# A nanobody against Serratia H-NS/StpA-binding protein 2

Target sequence: MTSTIDYLMTFRKCSSLDSLEKVYDKLNYSLTDDNEMSNMYRAADHRRAELVSGKLFDLGRVPKSLWAQVL

Starting nanobody (VHH): EVQLLESGGGEVQPGGSLRLSCAASGFIFPPHRFSWYRQAPGKQREWVSYISIFGRTDYAESVKGRFTISRDNAKNTLYLQMSSLRAEDTAVYYCAKLKNGGVDYRDPANYDVWGQGTLVTVKP

The predicted pose of the binder on its target:
């Protein structure tokens, strides 16, 4: 099962909300597992927040909030 | 046990307002996309509004500026705020969940869960 962190690294390749939603929809097409879908949604939502904030992020760093949720 | 349950319908005078709710159960709500549809007596089911996982919205031209779709992921609930209601808005209103991978959200064939509907009547 692909983790939230692994999905976040994928979504960090997206530099706009439009591309983020398109990539999300494409990946969601083949998902059948509710837990993996939840992981992917959490990652996508985190990336959305990064894009909306307009701040520069260390795109290789794992956010503390996602570490807490993984446990 | 997957369900969508609409509420908030009723009778209202022209120019009035109503807020419809759609309570979801039996599935994880935040990852999903939703629409409202409506069906007037003797007419085909008509797409009304759409909301994405991140709250991006779209509306049928006939309701733009009058209706607002929203979602509350903490409450697993979809809303439709209707304002400036007209006689032609009289219909049974349905919420619907888009299939995973469904692209054309205006095509009812892309929806896999439907509510039972709530009746909205705008009096003459």
């Amino acid at each position: 099962m692909t983790s939230t962190i692994d999905y976040l690294m994928t979504f960090r390749k997206c530099s706009s909300l439009d591309s983020l939603e398109k990539v999300y929809d494409k990946l969601n097409y083949s998902l059948t597992d509710d837990n993996e879908m939840s992981n992917m949604y959490r990652a996508a939502d985190h990336r959305r927040a990064e894009l909306v904030s307009g701040k520069l992020f260390d795109l290789g760093r794992v956010p503390k909030s996602l570490w807490a949720q993984v446990l | 046990e997957v369900q969508l349950l609409e509420s908030g319908g009723g009778e209202v005078q022209p120019g009035g307002s109503l807020r419809l709710s759609c309570a979801a159960s039996g599935f994880i709500f935040p990852p999903h996309r939703f629409s409202w549809y409506r069906q007037a007596p003797g007419k085909q089911r008509e797409w009304v509004s759409y909301i994405s996982i991140f709250g991006r919205t779209d509306y049928a031209e006939s309701v733009k500026g009058r209706f607002t779709i929203s979602r509350d992921n903490a409450k697993n609930t979809l809303y439709l705020q209707m304002s400036s209601l007209r006689a032609e808005d009289t219909a049974v209103y349905y919420c619907a969940k888009l299939k995973n991978g469904g692209v054309d959200y205006r095509d009812p064939a892309n929806y896999d869960v439907w509510g039972q509907g709530t009746l909205v009547t705008v009096k003459p």

The site on H-NS/StpA-binding protein 2 is mostly helical. One stretch of the target carries acidic D18, E21 and D25 alongside L20, Y24, N28 and Y29. Past L31, in a loop, another presents M37, S38, Y41, A44, D45 and R48. Numbering is sequential along each chain and follows no antibody scheme.

At the start, the binder's CDR1 lies against target Y24, D25, M37 and Y41, CDR2 sits around target E21, and CDR3 touches target N28. All structures and binding outcomes here are computed, and none has been measured. Each candidate is built on and compared with the reference, the best design so far.

## CDR2 and CDR1 against the helices

Once S52N/F54Y is made, the binder is predicted to grip the target far more loosely than the starting reference does. In the reference, CDR2 residue S52 hydrogen-bonds to target E21, while binder F54 lies among target L20, E21, Y41, A44, D45 and R48. Tyrosine adds a hydroxyl that may be hard to accommodate there, and asparagine is bulkier than serine. The candidate has no reliable placement, so neither idea can be checked.

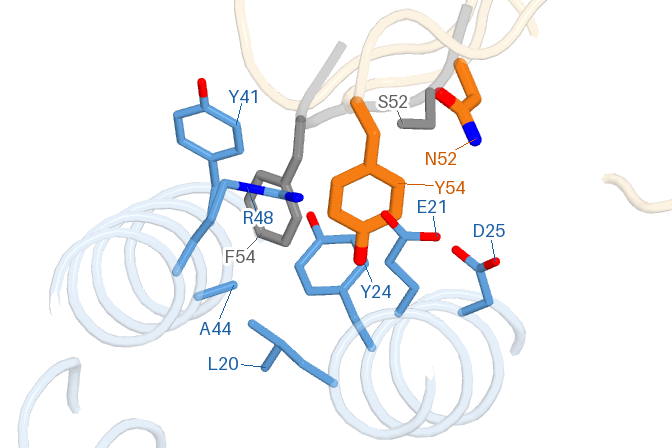
F54Y/S52N near target L20, E21, Y41 and R48, with old side chains gray, new ones orange and target residues blue. In every panel, a dashed line is a polar contact in that particular model; the discussion ignores those that don't recur across predictions.

Predicted binding, given P30Y/F54Y, drops sharply. Binder P30 in CDR1 rests against target Y41, and replacing it trades a compact, backbone-restraining ring for a large aromatic one. Again the model settles on no bound arrangement. F54Y is common to both candidates, which makes it a suspect, although each has another edit that could do harm.

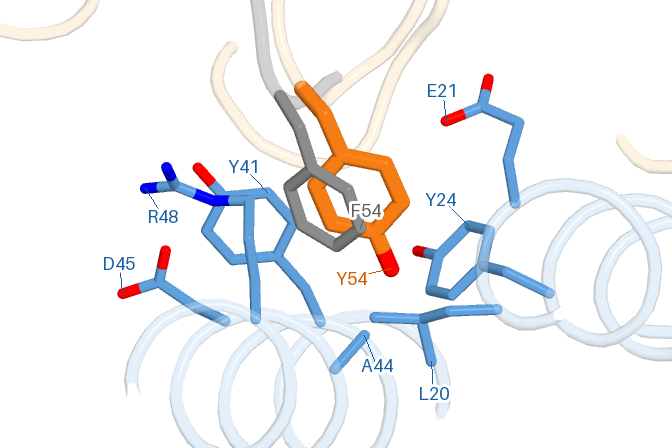
F54Y among target L20, E21, A44, D45 and R48.

With I28L/P31A in place, predicted binding rises. Both edits are in CDR1. Binder I28 touches target D34, whereas L28 lies against target S38. Binder A31 keeps the backbone hydrogen bond to target Y24 and the packing against Y41, without proline's contact with target M37. Different branching and a freer backbone may help the loop settle, but the two effects cannot be separated. Both edits carry forward into the new reference.

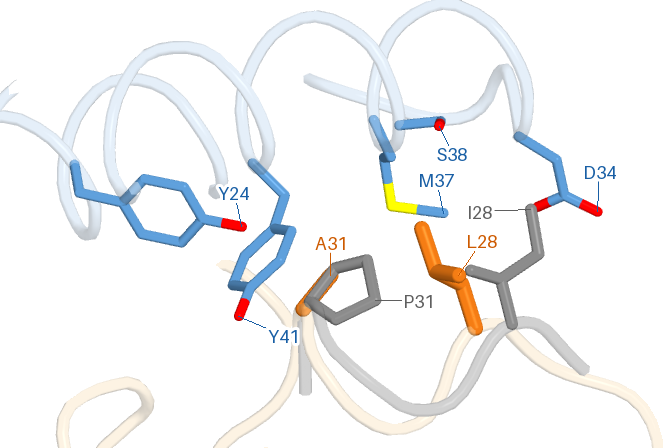
P31A/I28L beside target Y24, D34, M37, S38 and Y41.

## Around target E21 and Y24

The A31V/S52D candidate has lower predicted affinity than the reference. Binder V31 touches target M37 and Y41 but lacks the backbone bond to Y24. At binder position 52, a hydroxyl bonded to target E21 gives way to a carboxylate close to that same acid, so repulsion is a likely cost. A new hydrogen bond from binder N73 to target Y41 apparently does not compensate.

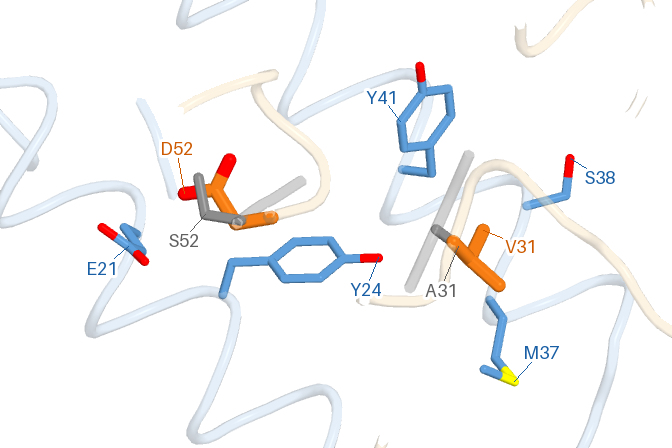
A31V/S52D with target E21, Y24, M37 and Y41.

The modelled interface for S52R/R56D is likely worse than that of the reference. Binder R52 exchanges serine's hydrogen bond for packing against target E21 and forms a salt bridge with target D25. Nearby in CDR2, the salt bridge from R56 to target E21 disappears, and D56 puts negative charge beside target D18 and E21. That charge reversal plausibly outweighs the new pairing.

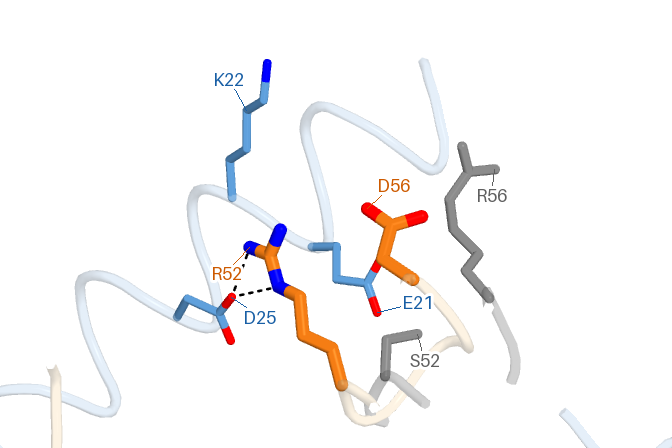
S52R/R56D facing target E21, K22 and D25.

After H32N/I53V, the binder is expected to hold the target more loosely than the reference does. Binder H32 leans on target M37, which N32 only grazes. Binder V53 keeps isoleucine's contact with target Y24 and adds Y41. Elsewhere, binder A31 loses its bond to target Y24, binder R33 its salt bridge to target D25, and binder F54 its contact with target L20. The smaller side chains may let both loops shift.

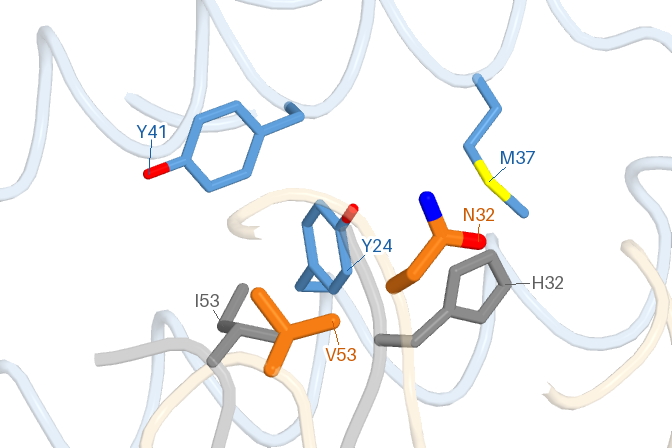
I53V/H32N next to target Y24, M37 and Y41.

Given I53L/F54Y, computed binding drops steeply. In the reference, binder I53 meets target Y24, and binder F54 fits against target L20, E21, A44 and R48. The candidate has no dependable pose from which to read new contacts. Leucine stays hydrophobic but changes shape, and another large loss alongside F54Y adds to the suspicion that the hydroxyl fits poorly.

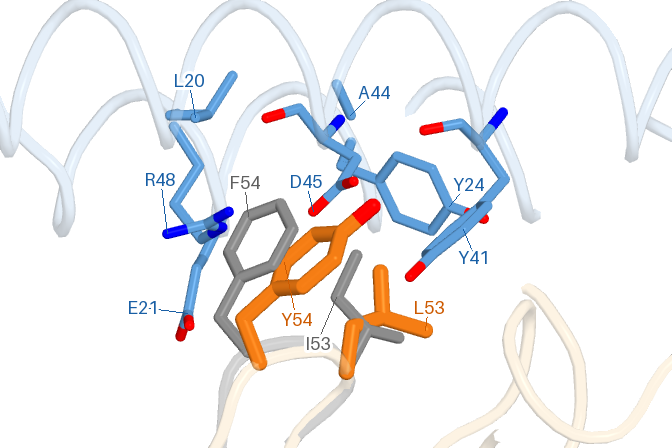
F54Y/I53L laid onto the reference pose, near target L20, E21, Y24, A44 and R48.

With A31S/F54E in place, predicted binding falls far below the reference, and the binder's position becomes uncertain. Serine adds polarity where binder A31 meets target Y41. Glutamate removes the ring that covers target L20 and A44, and would bring negative charge near target E21 and D45. Target R48 could offer a counter-charge, but the surroundings seem ill suited to an acid.

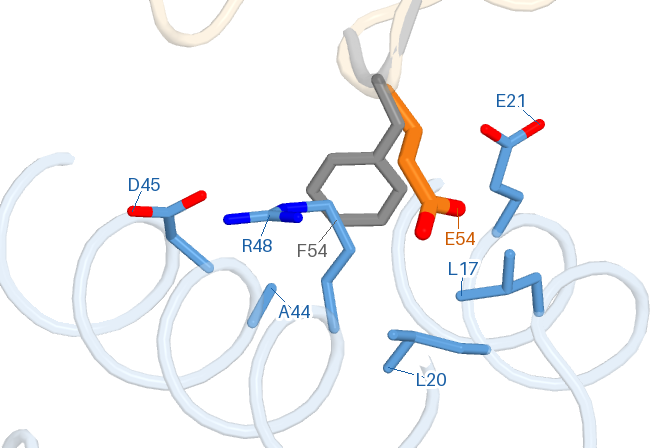
F54E laid onto the reference pose, among target L20, E21, A44, D45 and R48.

## CDR3 together with CDR2

Predicted affinity for I53W/N100I is lower than for the reference. Binder N100, in CDR3, rests against target N28 and hydrogen-bonds to the backbone of target L31. An isoleucine side chain cannot make that bond, and tryptophan needs much more room than binder I53 beside target Y24. Either could matter, but no trustworthy pose emerges to distinguish them.

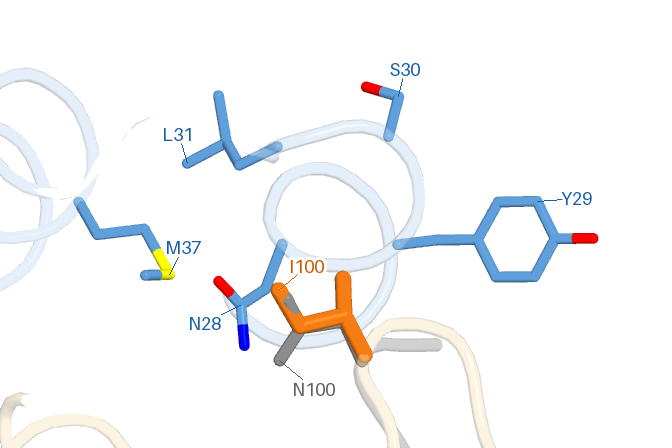
N100I laid onto the reference pose, beside target N28, Y29, S30 and L31.

For F54L/N100Y, the computed interface is likely far worse than the reference's. Leucine keeps binder position 54 hydrophobic but lacks the broad, flat face that phenylalanine offers target L20, A44 and R48. Tyrosine replaces the small amide bonded to target L31 with a bulky ring. The model cannot place this candidate reliably, so poor shape matching remains an inference.

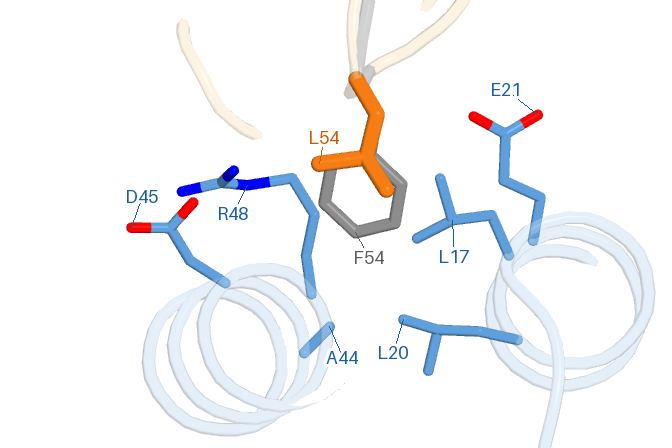
F54L laid onto the reference pose, with target L17, L20, E21, A44 and R48.

Once G55S/G102P is made, the binder is predicted to grip far more tightly than the reference does. Neither glycine has a steady target contact, nor does the new S55 in CDR2. In CDR3, P102 now lies against target Y29. Backbone hydrogen bonds also appear from binder F54 to target E21 and from binder G101 to target N28. Each edit adjoins one of these residues, suggesting that replacing flexible glycines steadies the loops, though neither edit is tested alone. Both carry forward, joining I28L/P31A in the reference.

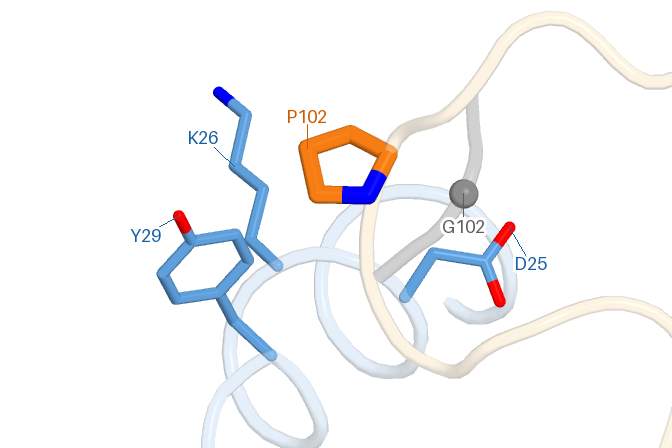
G102P near target D25, K26 and Y29, with the old binder laid onto the new pose.

## The acidic patch and its hydrophobic neighbours

Modelled binding, given A31V/R56N, drops a long way. In the updated reference, binder R56 forms salt bridges with target D18 and E21, whereas the shorter, neutral N56 only hydrogen-bonds to E21. Binder F54 also loses its backbone bond to target E21, though binder I53 gains contact with target Y41. Binder V31 matches alanine's current contacts with target Y24, M37 and Y41, so losing the arginine looks the likelier cause.

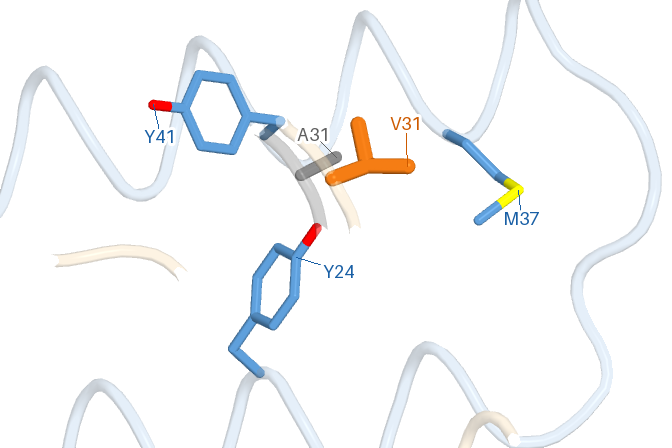
A31V beside target Y24, M37 and Y41.

With F54L/R56Y in place, predicted binding falls sharply and no clear bound arrangement remains. The edits remove both the ring seated among target L20, E21, A44, D45 and R48 and the positive charge paired with target D18 and E21. Tyrosine can donate a hydrogen bond, but being neutral it is probably a poor substitute for arginine here.

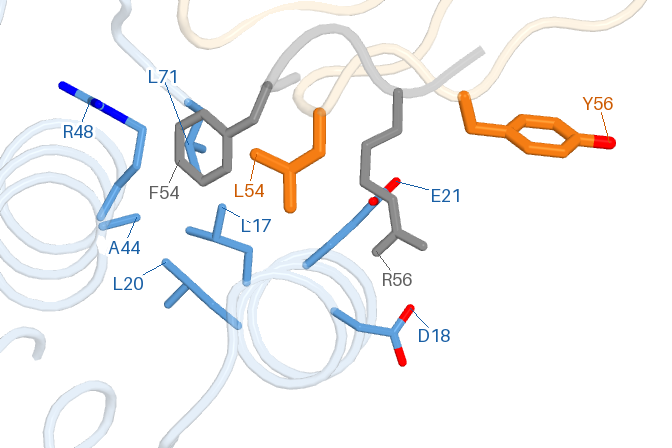
F54L/R56Y with target D18, L20, E21, A44 and R48.

The F54Q/N100T candidate shows greatly reduced predicted affinity. Glutamine puts a flexible, polar group where binder F54 covers target L20 and A44. Threonine has less reach than binder N100, which in this reference touches target N28 and Y29 and bonds to the backbone of L31. Both changes could weaken the fit, but the pose is too uncertain to show how.

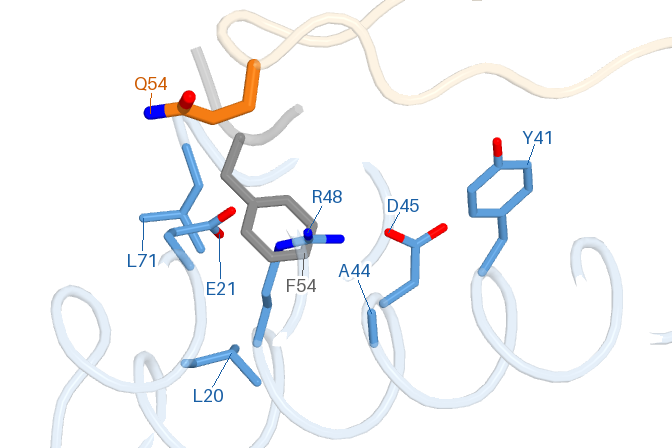
F54Q among target L20, E21, Y41, A44, D45 and R48.

The predicted interface for I53W/P102H is likely much worse than that of the reference. Binder W53 spreads beyond target Y24 to L20, E21, Y41 and A44. Meanwhile, target E21 loses its hydrogen bonds with binder S52 and F54 and its packing with binder R56. In CDR3, H102 only brushes target D25 and Y29, giving up proline's firmer contact with Y29. The tryptophan may gain its wider footprint by displacing its neighbours.

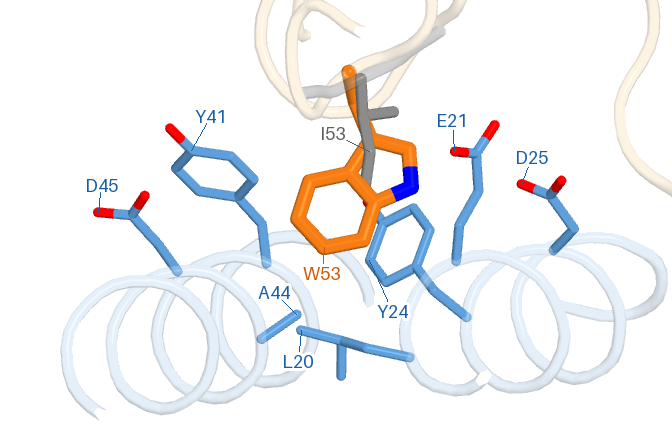
I53W against target L20, E21, Y24, Y41 and A44.

After F54D/R56Y, the binder is expected to hold on far more loosely than the reference. Aspartate would put a short acid in the phenylalanine's place near target E21 and D45, while tyrosine removes the charge that pairs with target D18 and E21. Lost packing and poorer electrostatics are both plausible, with no reliable pose to confirm either.

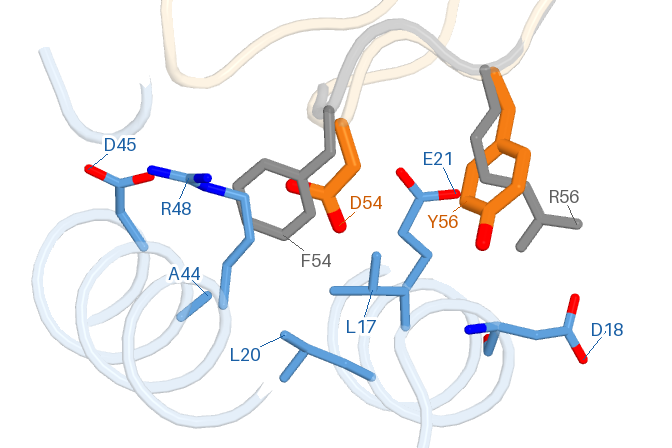
F54D/R56Y laid onto the reference pose, near target D18, L20, E21, D45 and R48.

Given S52K/R56G, computed binding drops heavily. Binder K52 lies against target E21 without serine's hydrogen bond or a salt bridge, and G56 makes no lasting contact. Binder G101 also loses its bond to target N28. Contacts gained by binder H32, I53 and F54, with target M37, E21 and Y24 respectively, do not make up the difference. Where the positive charge sits seems to matter, since a nearby lysine does not take over arginine's salt bridges.

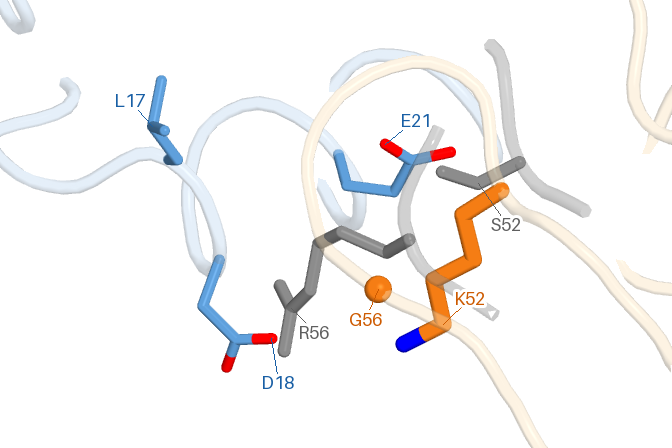
R56G/S52K facing target L17, D18 and E21.

## Along target Y24, N28 and Y29

With S52Y/G101Y in place, predicted binding falls far below the reference. Binder Y52 touches target E21 and D25, hydrogen-bonding to D25 and to the backbone of E21. Binder Y101 meets target Y29 but lacks glycine's backbone bond to target N28. The backbone bonds from binder A31 to target Y24 and binder F54 to target E21 also go, as does binder R33's packing against target D25. The large rings may keep the loops from seating closely.

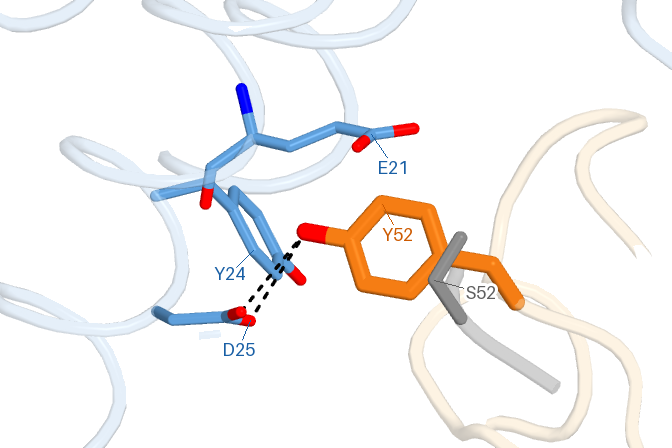
S52Y beside target E21, Y24 and D25.

The A31P/N100T candidate has lower predicted affinity than the reference. Restoring proline at binder position 31 preserves the contacts with target Y24, M37 and Y41, and binder L28 gains one with target D34. Binder T100 still touches target N28 and Y29, but bonds to their backbones instead of that of L31. The shifted bonding or the stiffer CDR1 may be responsible; the contacts do not settle it.

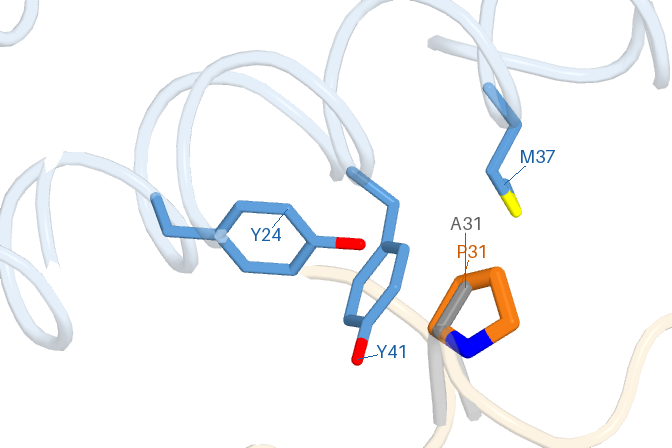
A31P with target Y24, M37 and Y41.

## The whole interface

The best design overall is I28L/P31A/G55S/G102P. It is predicted to bind far better than the starting nanobody, with moderate confidence in its modelled interface.

Final sequence: EVQLLESGGGEVQPGGSLRLSCAASGFLFPAHRFSWYRQAPGKQREWVSYISIFSRTDYAESVKGRFTISRDNAKNTLYLQMSSLRAEDTAVYYCAKLKNGPVDYRDPANYDVWGQGTLVTVKP

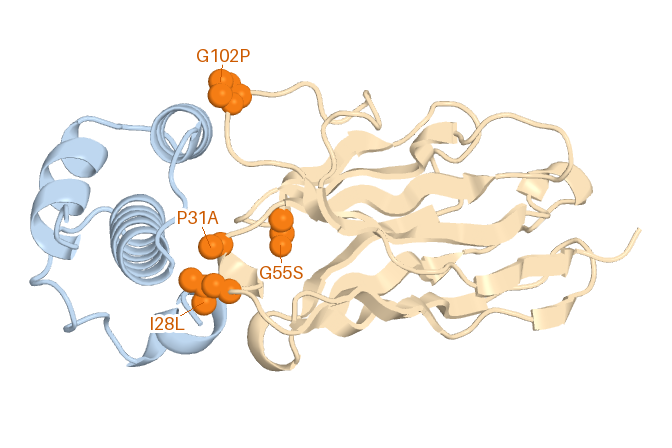
The final complex, with the target pale blue, the binder pale orange and the side chains that differ from the start as orange spheres.

The predictions favor a CDR2 that matches both the acidic and the hydrophobic parts of this site. Small, polar S52 bonds to target E21, moderately sized I53 covers target Y24, and long, positive R56 pairs with target D18 and E21. Binder F54 supplies a plain aromatic ring against target L20, A44 and R48. Every candidate that replaces it fares far worse, even with tyrosine or leucine, although each also carries a second edit.

In CDR1, the favored combination is L28 near target M37 and S38 with a small A31, whose backbone bonds to target Y24. Binder P30 stays against target Y41, and positive R33 pairs with target D25. In CDR3, the predictions favor the N100 amide at the backbone of target L31, G101 bonded to target N28, and P102 against target Y29. That proline shares its credit with binder S55, which has no steady target contact.

The models argue against acids at binder positions 52, 54 and 56, against losing the charge of R56, and against large rings at 52, 53 or 101. Because the edits come in pairs, these are inferences. Overall, the predictions favor compact edits that preserve the hydrogen bonds to target E21, Y24 and N28 over bulky ones that add contacts at their expense.